The binder covers a patch of a NIPSNAP domain-containing protein from Lactobacillaceae where helical segments meet a strand and a few loop residues. The surface mixes methionines and other hydrophobic side chains with polar and charged ones. The binder is a nanobody (VHH), with three variable loops, CDR1 to CDR3, set on a framework.

Target sequence: MKQLRIYTLKDQAAAHEYLENHWTKHLVSLPKFGIHVEKVFGENNPSGNCRVFALVSSSQDNLHELNAKYMQSDAFKDDMQGFDMTKIVSVEDVDLFPGENISNLF

Starting binder sequence: EVQLVESGGGLVQPGGSLTLSCAASGSAISDYAVAWYRQAPGKKRELVAGISEGGSTNYMDSVKGRFTISRDNAKNSVYLQMNSLRAEDTAVYYCAAKKFSPSFTQYWGQGTLVTVSS

Structure prediction before any mutation:
């Protein structure tokens, strides 16, 4: 199962803080919950809100339940320690299907 | 599962003050980070102010020093004190309650209109 996570932060400074200081911790914690992080990106040249994009996957069919367990854990609390959560405007999850026939074009 | 109702909007002259209230029911507001948003006609909804579960605050630059967000968990409410109001503050104001665990969820009120007009 593959998912794109979209974190909308209030501004570029908040997105940079989240990416550099907290996503580096998520890279260690998420695999312990069966969630593989494939790539993380920050939005380039935003004009206000700034997004962070994380492509994640699991061999299990239930990324939402795995993430819920992570989000309730001490690992999540520790990963987010020192970050003001009101800087996160929204979180979106997009479930993905593989583009198998088109992935070889690029 | 929290329901939010905004109140306190109205017509005010430039330089005036208003206090907006966001009353929660169905759940304790103490479990949520809360933010005020505003949307003027033809514009995107923008974050005005936020307050964390622990009481830490943040503001958009144009309202710093004029607006104050606060929470009263015993009254299950969040407030936005708006001072030195300007015409550009005219908008519908919404409160939103945000919960991150077990998953991100966000609940919105229906909004309250603030009109700043001379």
């Amino acid at each position: 199962m593959k998912q794109l996570r979209i974190y909308t932060l209030k501004d570029q400074a908040a997105a940079h803080e989240y990416l550099e200081n907290h996503w580096t911790k998520h890279l260690v914690s998420l695999p312990k919950f069966g969630i593989h992080v494939e790539k993380v990106f920050g939005e380039n040249n935003p004009s206000g809100n700034c997004r962070v994009f994380a492509l994640v996957s699991s061999s299990q069919d239930n990324l939402h339940e795995l993430n819920a367990k992570y989000m309730q854990s001490d690992a999540f609390k520790d990963d987010m320690q020192g970050f003001d959560m009101t800087k996160i405007v929204s979180v979106e999850d997009v479930d993905l299907f593989p583009g198998e026939n088109i992935s070889n074009l690029f | 599962e929290v329901q939010l109702v905004e109140s306190g909007g109205g017509l005010v002259q430039p330089g005036g003050s208003l206090t907006l209230s966001c009353a929660a029911s169905g759940s304790a507001i103490s479990d949520y980070a809360v933010a005020w948003y505003r949307q003027a006609p033809g514009k995107k909804r923008e974050l005005v102010a936020g307050i964390s579960e622990g009481g830490s605050t943040n503001y958009m630059d144009s309202v710093k020093g004029r607006f104050t967000i606060s929470r009263d968990n015993a009254k299950n409410s969040v407030y936005l004190q708006m001072n030195s109001l300007r015409a550009e503050d005219t908008a519908v104001y919404y409160c939103a309650a945000k919960k991150f665990s077990p998953s991100f969820t966000q609940y919105w009120g229906q909004g309250t209109l603030v009109t700043v007009s001379s």

On the target, the helical part of the patch comprises N67, A68, M71, Q72, F76, M80, M85, T86 and K87. The strand supplies V89, S90 and V91, and loops supply K10, D84 and I88. Residues are numbered sequentially along each chain, without an antibody numbering scheme.

Every structure and every effect on binding described here is computed, not measured. Each design makes one replacement in the best design so far and is compared with it, beginning with the starting binder.

The first design makes the replacement N58G in the binder's CDR2. The starting binder has no reliable placement on the target, so the asparagine's partners are unknown. Predicted binding is weaker, and N58 stays. The variant cannot be placed reliably either, so contacts do not explain the loss.

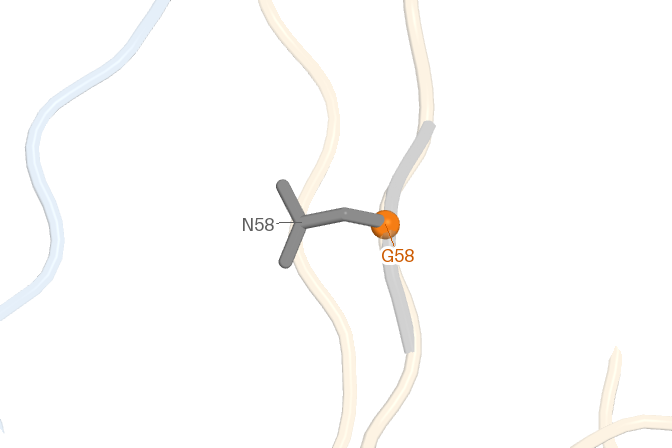
N58G, with the old binder laid onto the new pose and no target residue close enough to draw; close-ups show the old side chain in gray, the new one in orange and target residues in blue. Only one of the repeated predictions is pictured each time, with dashes for its possible hydrogen bonds; only those that persist from model to model count as bonds in the text.

S101V exchanges a CDR3 serine, whose contacts are likewise unknown, for a branched hydrophobic residue. The calculation rates the two about equally, and serine is retained. The binder's position remains uncertain.

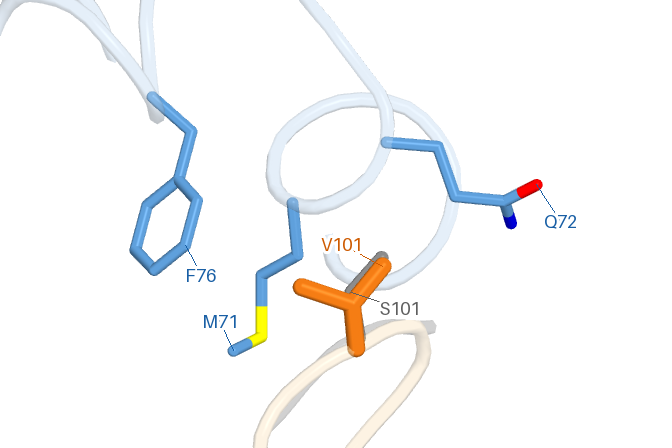
S101V, shown with target M71, Q72 and F76.

P102T replaces the neighboring CDR3 proline, which also has no assignable partners. This design comes out ahead in the prediction and becomes the best design so far. The binder now has a well-defined position, with T102 resting against target A68 and Q72. Removing the proline ring may free the loop to fit this helix, and threonine's methyl and hydroxyl plausibly suit a partly polar surface.

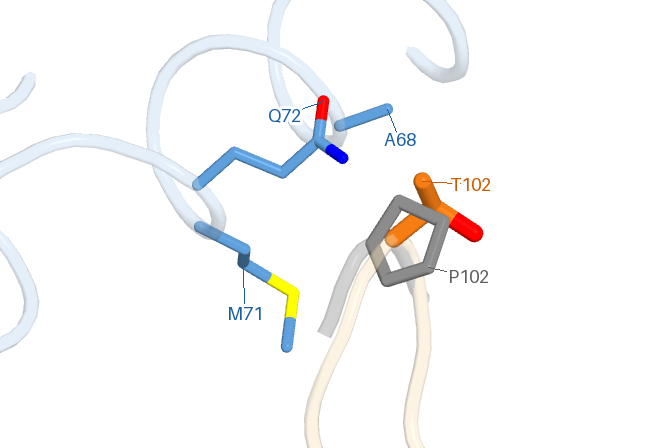
P102T, shown with target A68, M71 and Q72.

T102I puts a larger, wholly nonpolar side chain in place of the threonine lying against target A68 and Q72. It underperforms in silico, so T102 is kept. The binder's placement becomes uncertain again. Both residues branch near the backbone, which suggests that threonine's smaller size or its hydroxyl makes the difference.

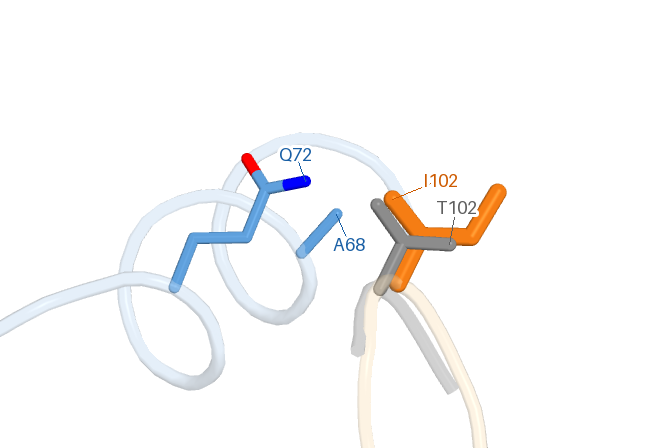
T102I, shown with target A68 and Q72.

G50S adds a side chain to a CDR2 glycine that only grazes target T86. Predicted binding is much weaker, and glycine stays. No dependable model of the complex emerges. There may be too little room beside target T86 even for serine.

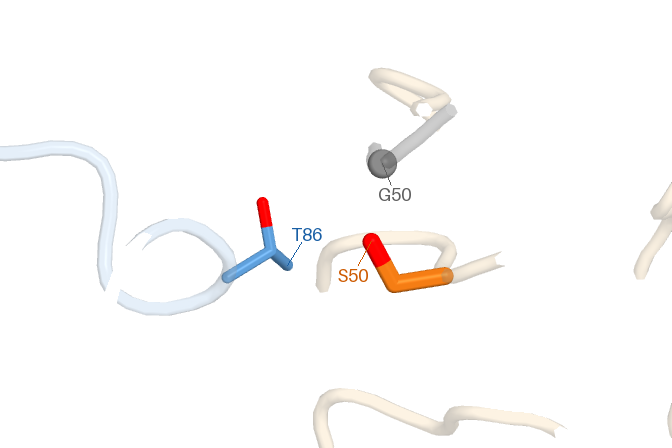
G50S, shown with target T86.

F100E replaces a CDR3 phenylalanine that nestles among target M71, F76, M85 and I88. The design is strongly disfavored by the calculation and is set aside. It has no settled position on the target. Glutamate gives up the ring's broad nonpolar face, and burying its charge among these hydrophobic residues would probably be costly.

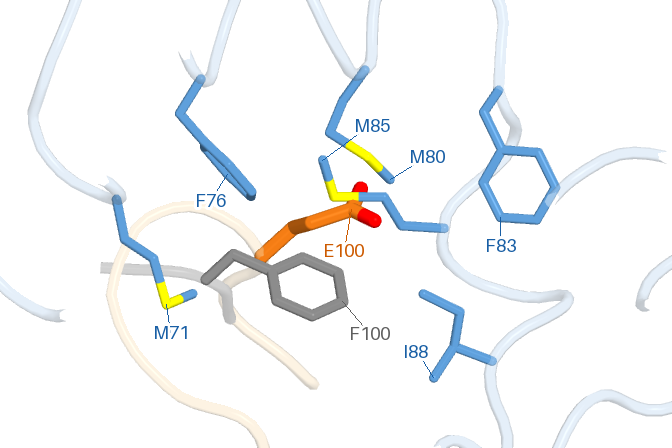
F100E laid onto the earlier design's pose, with target M71, F76, M80, F83, M85 and I88.

K98R keeps the positive charge of a CDR3 lysine that hydrogen bonds to the backbone of target T86 and I88. It comes out far behind in the prediction, and lysine remains. The new contacts cannot be established. Arginine's wide, flat end may not fit a backbone arrangement that accepts lysine's compact amino group.

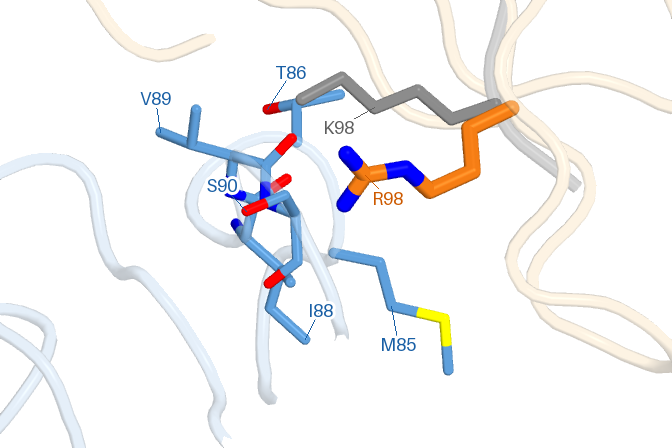
K98R laid onto the earlier design's pose, with target M85, T86, I88, V89 and S90.

S103Y introduces an aromatic ring at a CDR3 serine that lightly brushes target M71. The variant underperforms by a wide margin in silico and is dropped. Its position cannot be trusted. Tyrosine may crowd the interface or distort the loop, since a residue with little target contact can still sit in a tight space.

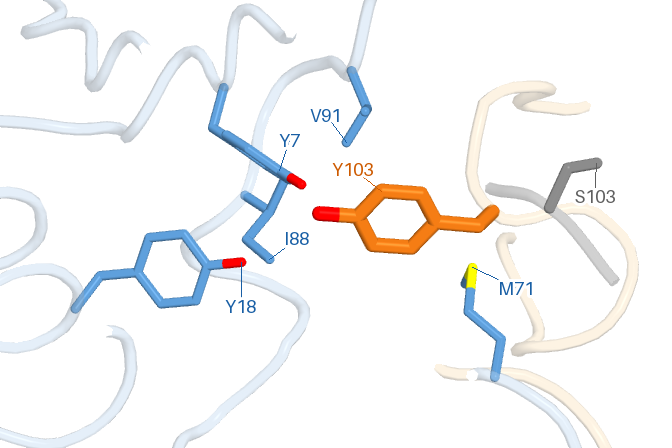
S103Y laid onto the earlier design's pose, with target Y7, Y18, M71, I88 and V91.

N58H changes the CDR2 asparagine, which in the best design so far hydrogen bonds to target D84 and T86. The calculation disfavors histidine, so asparagine is kept. The binder loses its clear placement. Together with the glycine result, this suggests that the amide offers a hydrogen-bonding geometry that is lost whether the side chain is removed or enlarged to a ring.

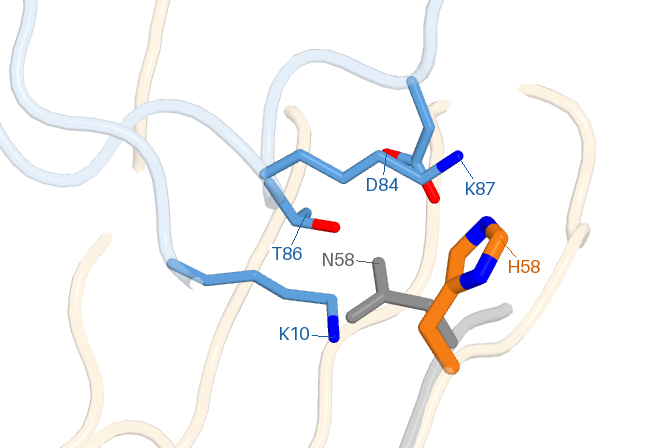
N58H, shown with target K10, D84, T86 and K87.

F100W enlarges the CDR3 aromatic residue that contacts target M71, F76, M85 and I88. Predicted binding is much stronger, making this the best design so far. W100 keeps those partners and also reaches target M80, while binder K98 now lies against target M85. The larger ring system probably fills the hydrophobic patch more completely, helped by flexible methionines that can mold around it. The same nonpolar surroundings would account for the glutamate result.

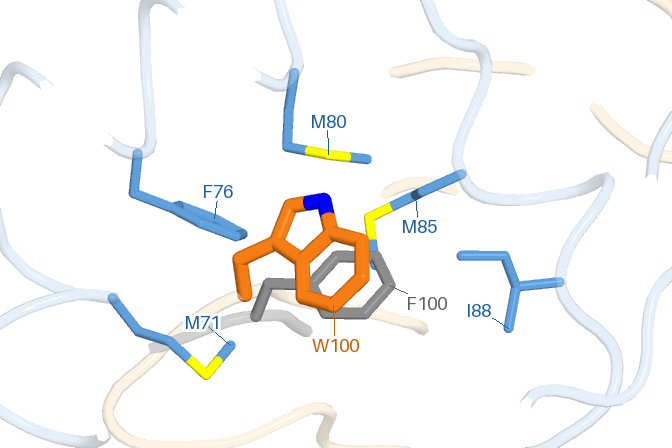
F100W, shown with target M71, F76, M80, M85 and I88.

K98R is now made with W100 present, where the binder's lysine leans on target M85 and hydrogen bonds to the backbone of target I88. The calculation strongly disfavors it, and K98 stays. Once more the complex is poorly defined. A loss with either aromatic residue at position 100 suggests that lysine's shape matters, and that positive charge alone is insufficient.

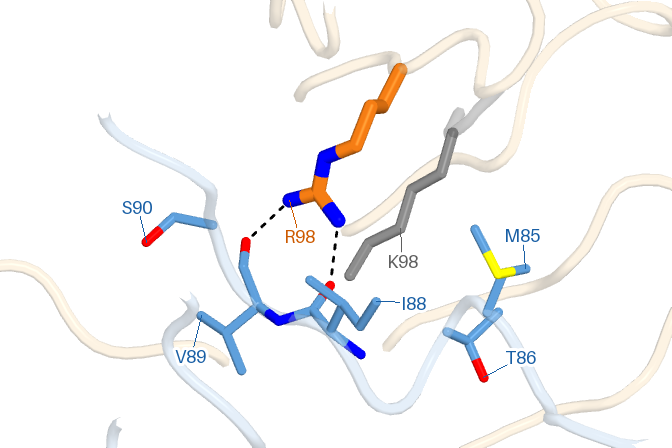
K98R, shown with target M85, T86, I88, V89 and S90.

A33G removes the methyl group of a CDR1 alanine that sits against target M85. This design greatly outperforms its parent in silico and is carried forward as the best design so far. G33 itself only skims target T86, but binder N58 gains contact with target K87, and binder K98 regains its hydrogen bond to the backbone of target T86. The extra room or flexibility probably lets these other residues seat better.

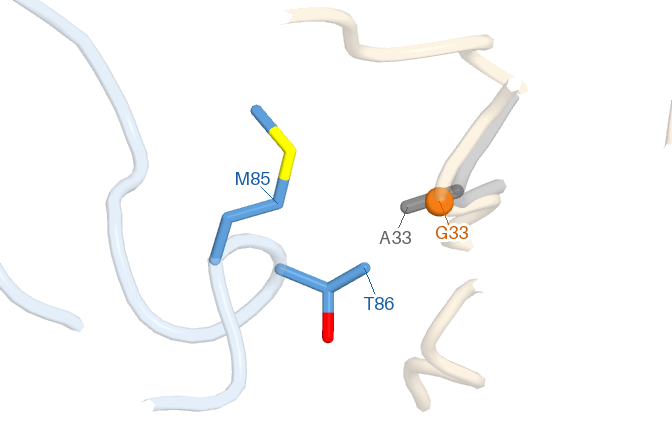
A33G, shown with target M85 and T86.

F104V shrinks a CDR3 phenylalanine that spans target M85, I88, S90 and V91. The design falls far behind in the prediction, and F104 is retained. No credible arrangement of the two proteins results. Valine is hydrophobic too, but is probably too short to bridge the target's helical residues and its strand as the ring does.

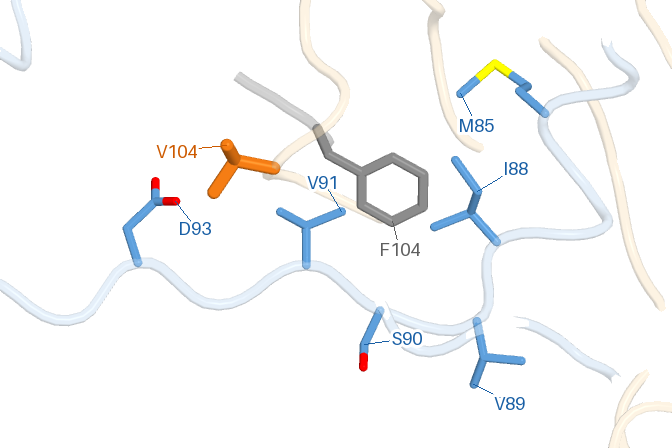
F104V laid onto the earlier design's pose, with target M85, I88, V89, S90, V91 and D93.

K99T shortens and neutralizes a CDR3 lysine in marginal contact with target M85. Predicted binding is essentially unchanged, and the replacement is not adopted. Threonine makes the same faint contact. Unlike its neighbor K98, this binder lysine seems to contribute little through its length or charge.

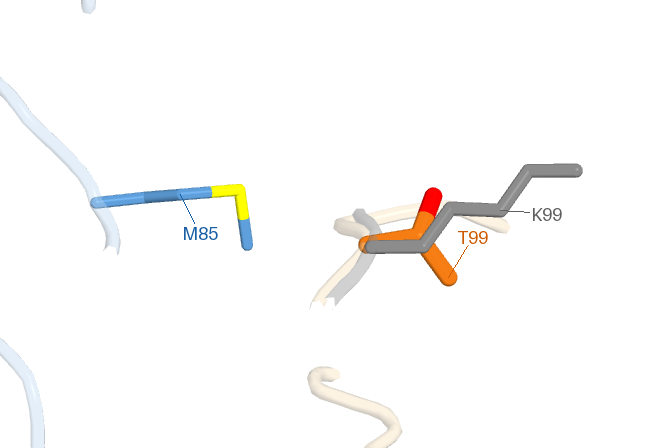
K99T, shown with target M85.

K98H replaces the CDR3 lysine that now presses against target M85 and T86 and hydrogen bonds to the backbone of target T86 and I88. It underperforms heavily in silico, leaving lysine in place. The variant's contacts are unresolved. Histidine is shorter, stiffer and mostly uncharged, so, like arginine, it probably cannot put a donor where lysine does.

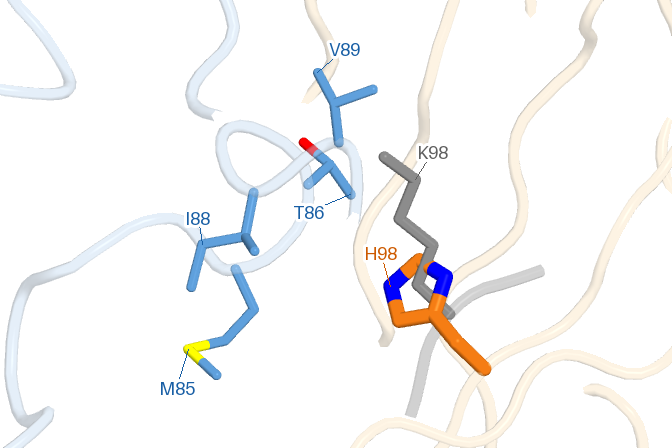
K98H, shown with target M85, T86, I88 and V89.

I29L shifts the branch point of a CDR1 side chain that has no consistent contact with the target. The two designs come out about level in the prediction, and I29 stays. Leucine finds no steady partner either, as might be expected for a conservative replacement away from the interface.

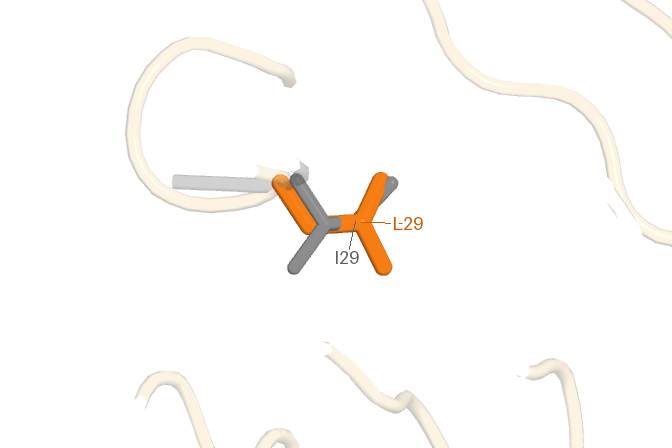
I29L, with no target residue close enough to draw.

G33D places an acidic side chain at the CDR1 glycine that just reaches target T86. Predicted binding is far weaker, so glycine is kept. The binder no longer takes up a definite position. Since glycine is also favored over alanine, crowding is a likely cause, perhaps compounded by partial burial of the charge.

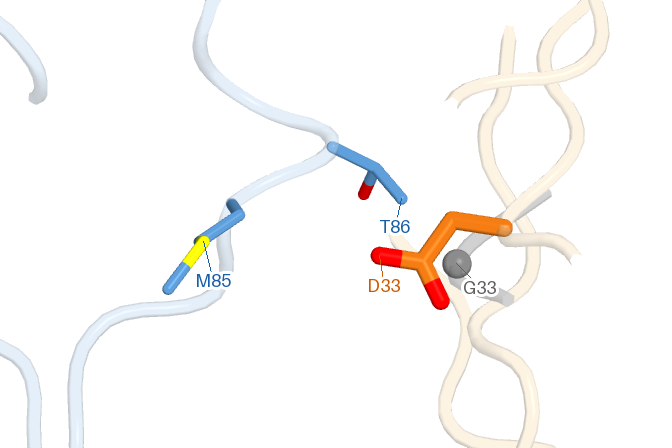
G33D, shown with target M85 and T86.

T102D brings a negative charge to the CDR3 position where threonine meets target A68 and Q72. The design is heavily disfavored by the calculation, and threonine remains. Its placement is unreliable. Aspartate lacks a methyl to set against the target's alanine and is costly to strip of water. With proline and isoleucine also behind, the site appears to prefer a small, uncharged, partly polar residue.

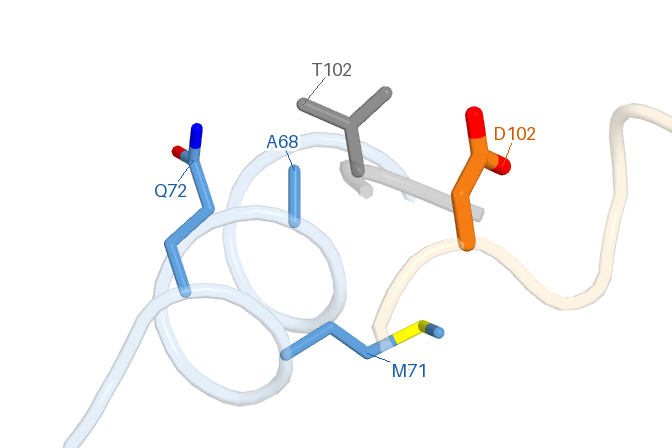
T102D laid onto the earlier design's pose, with target A68, M71 and Q72.

S101G removes the side chain of the CDR3 serine that glances off target M71 and Q72. The calculation shows no clear preference, and serine stays. Glycine keeps the same light contacts. Valine also made little difference in the starting binder, so this side chain probably carries little of the interface.

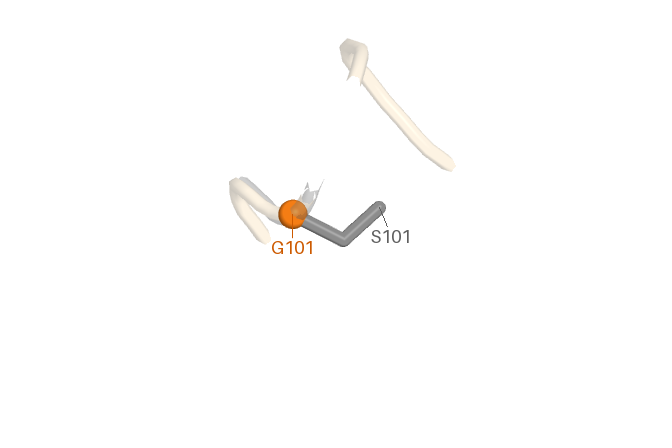
S101G, with no target residue close enough to draw.

The best design overall combines A33G, F100W and P102T. Its predicted binding is much stronger than that of the starting binder, and its interface is modelled with confidence.

Final binder sequence: EVQLVESGGGLVQPGGSLTLSCAASGSAISDYGVAWYRQAPGKKRELVAGISEGGSTNYMDSVKGRFTISRDNAKNSVYLQMNSLRAEDTAVYYCAAKKWSTSFTQYWGQGTLVTVSS

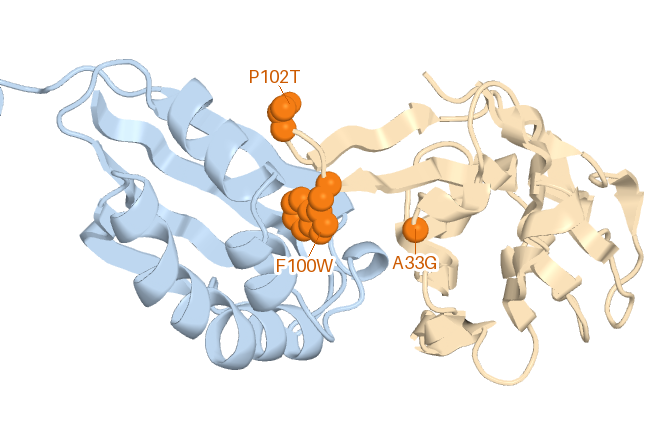
The whole final complex, with the target in pale blue, the binder in pale orange and the side chains that differ from the start as orange spheres.

Against this target, the predictions favor a binder whose CDR3 covers the hydrophobic surface with large aromatic side chains. Binder W100 lies among target M71, F76, M80, M85 and I88, and binder F104 extends from target M85 and I88 to S90 and V91. Beside them, the predictions favor polar residues of particular shapes: lysine at 98 for the backbone of target T86 and I88, asparagine at 58 for hydrogen bonds to target D84 and T86, and threonine at 102 against target A68 and Q72. In the model, binder L47 also contacts target K10, binder S52 contacts target D84, and binder Q106 hydrogen bonds to the backbone of target V89, though no replacement tests these positions.

The calculation favors keeping other binder positions small, with glycine at 33 and 50 and serine at 103, and it is largely indifferent to the replacements tried at 29, 99 and 101. It disfavors acidic residues at 33, 100 and 102, proline or isoleucine at 102, added bulk at 50 or 103, valine in place of the ring at 104, and glycine or histidine at 58. At 98, it strongly disfavors both histidine and arginine, even though arginine keeps the charge.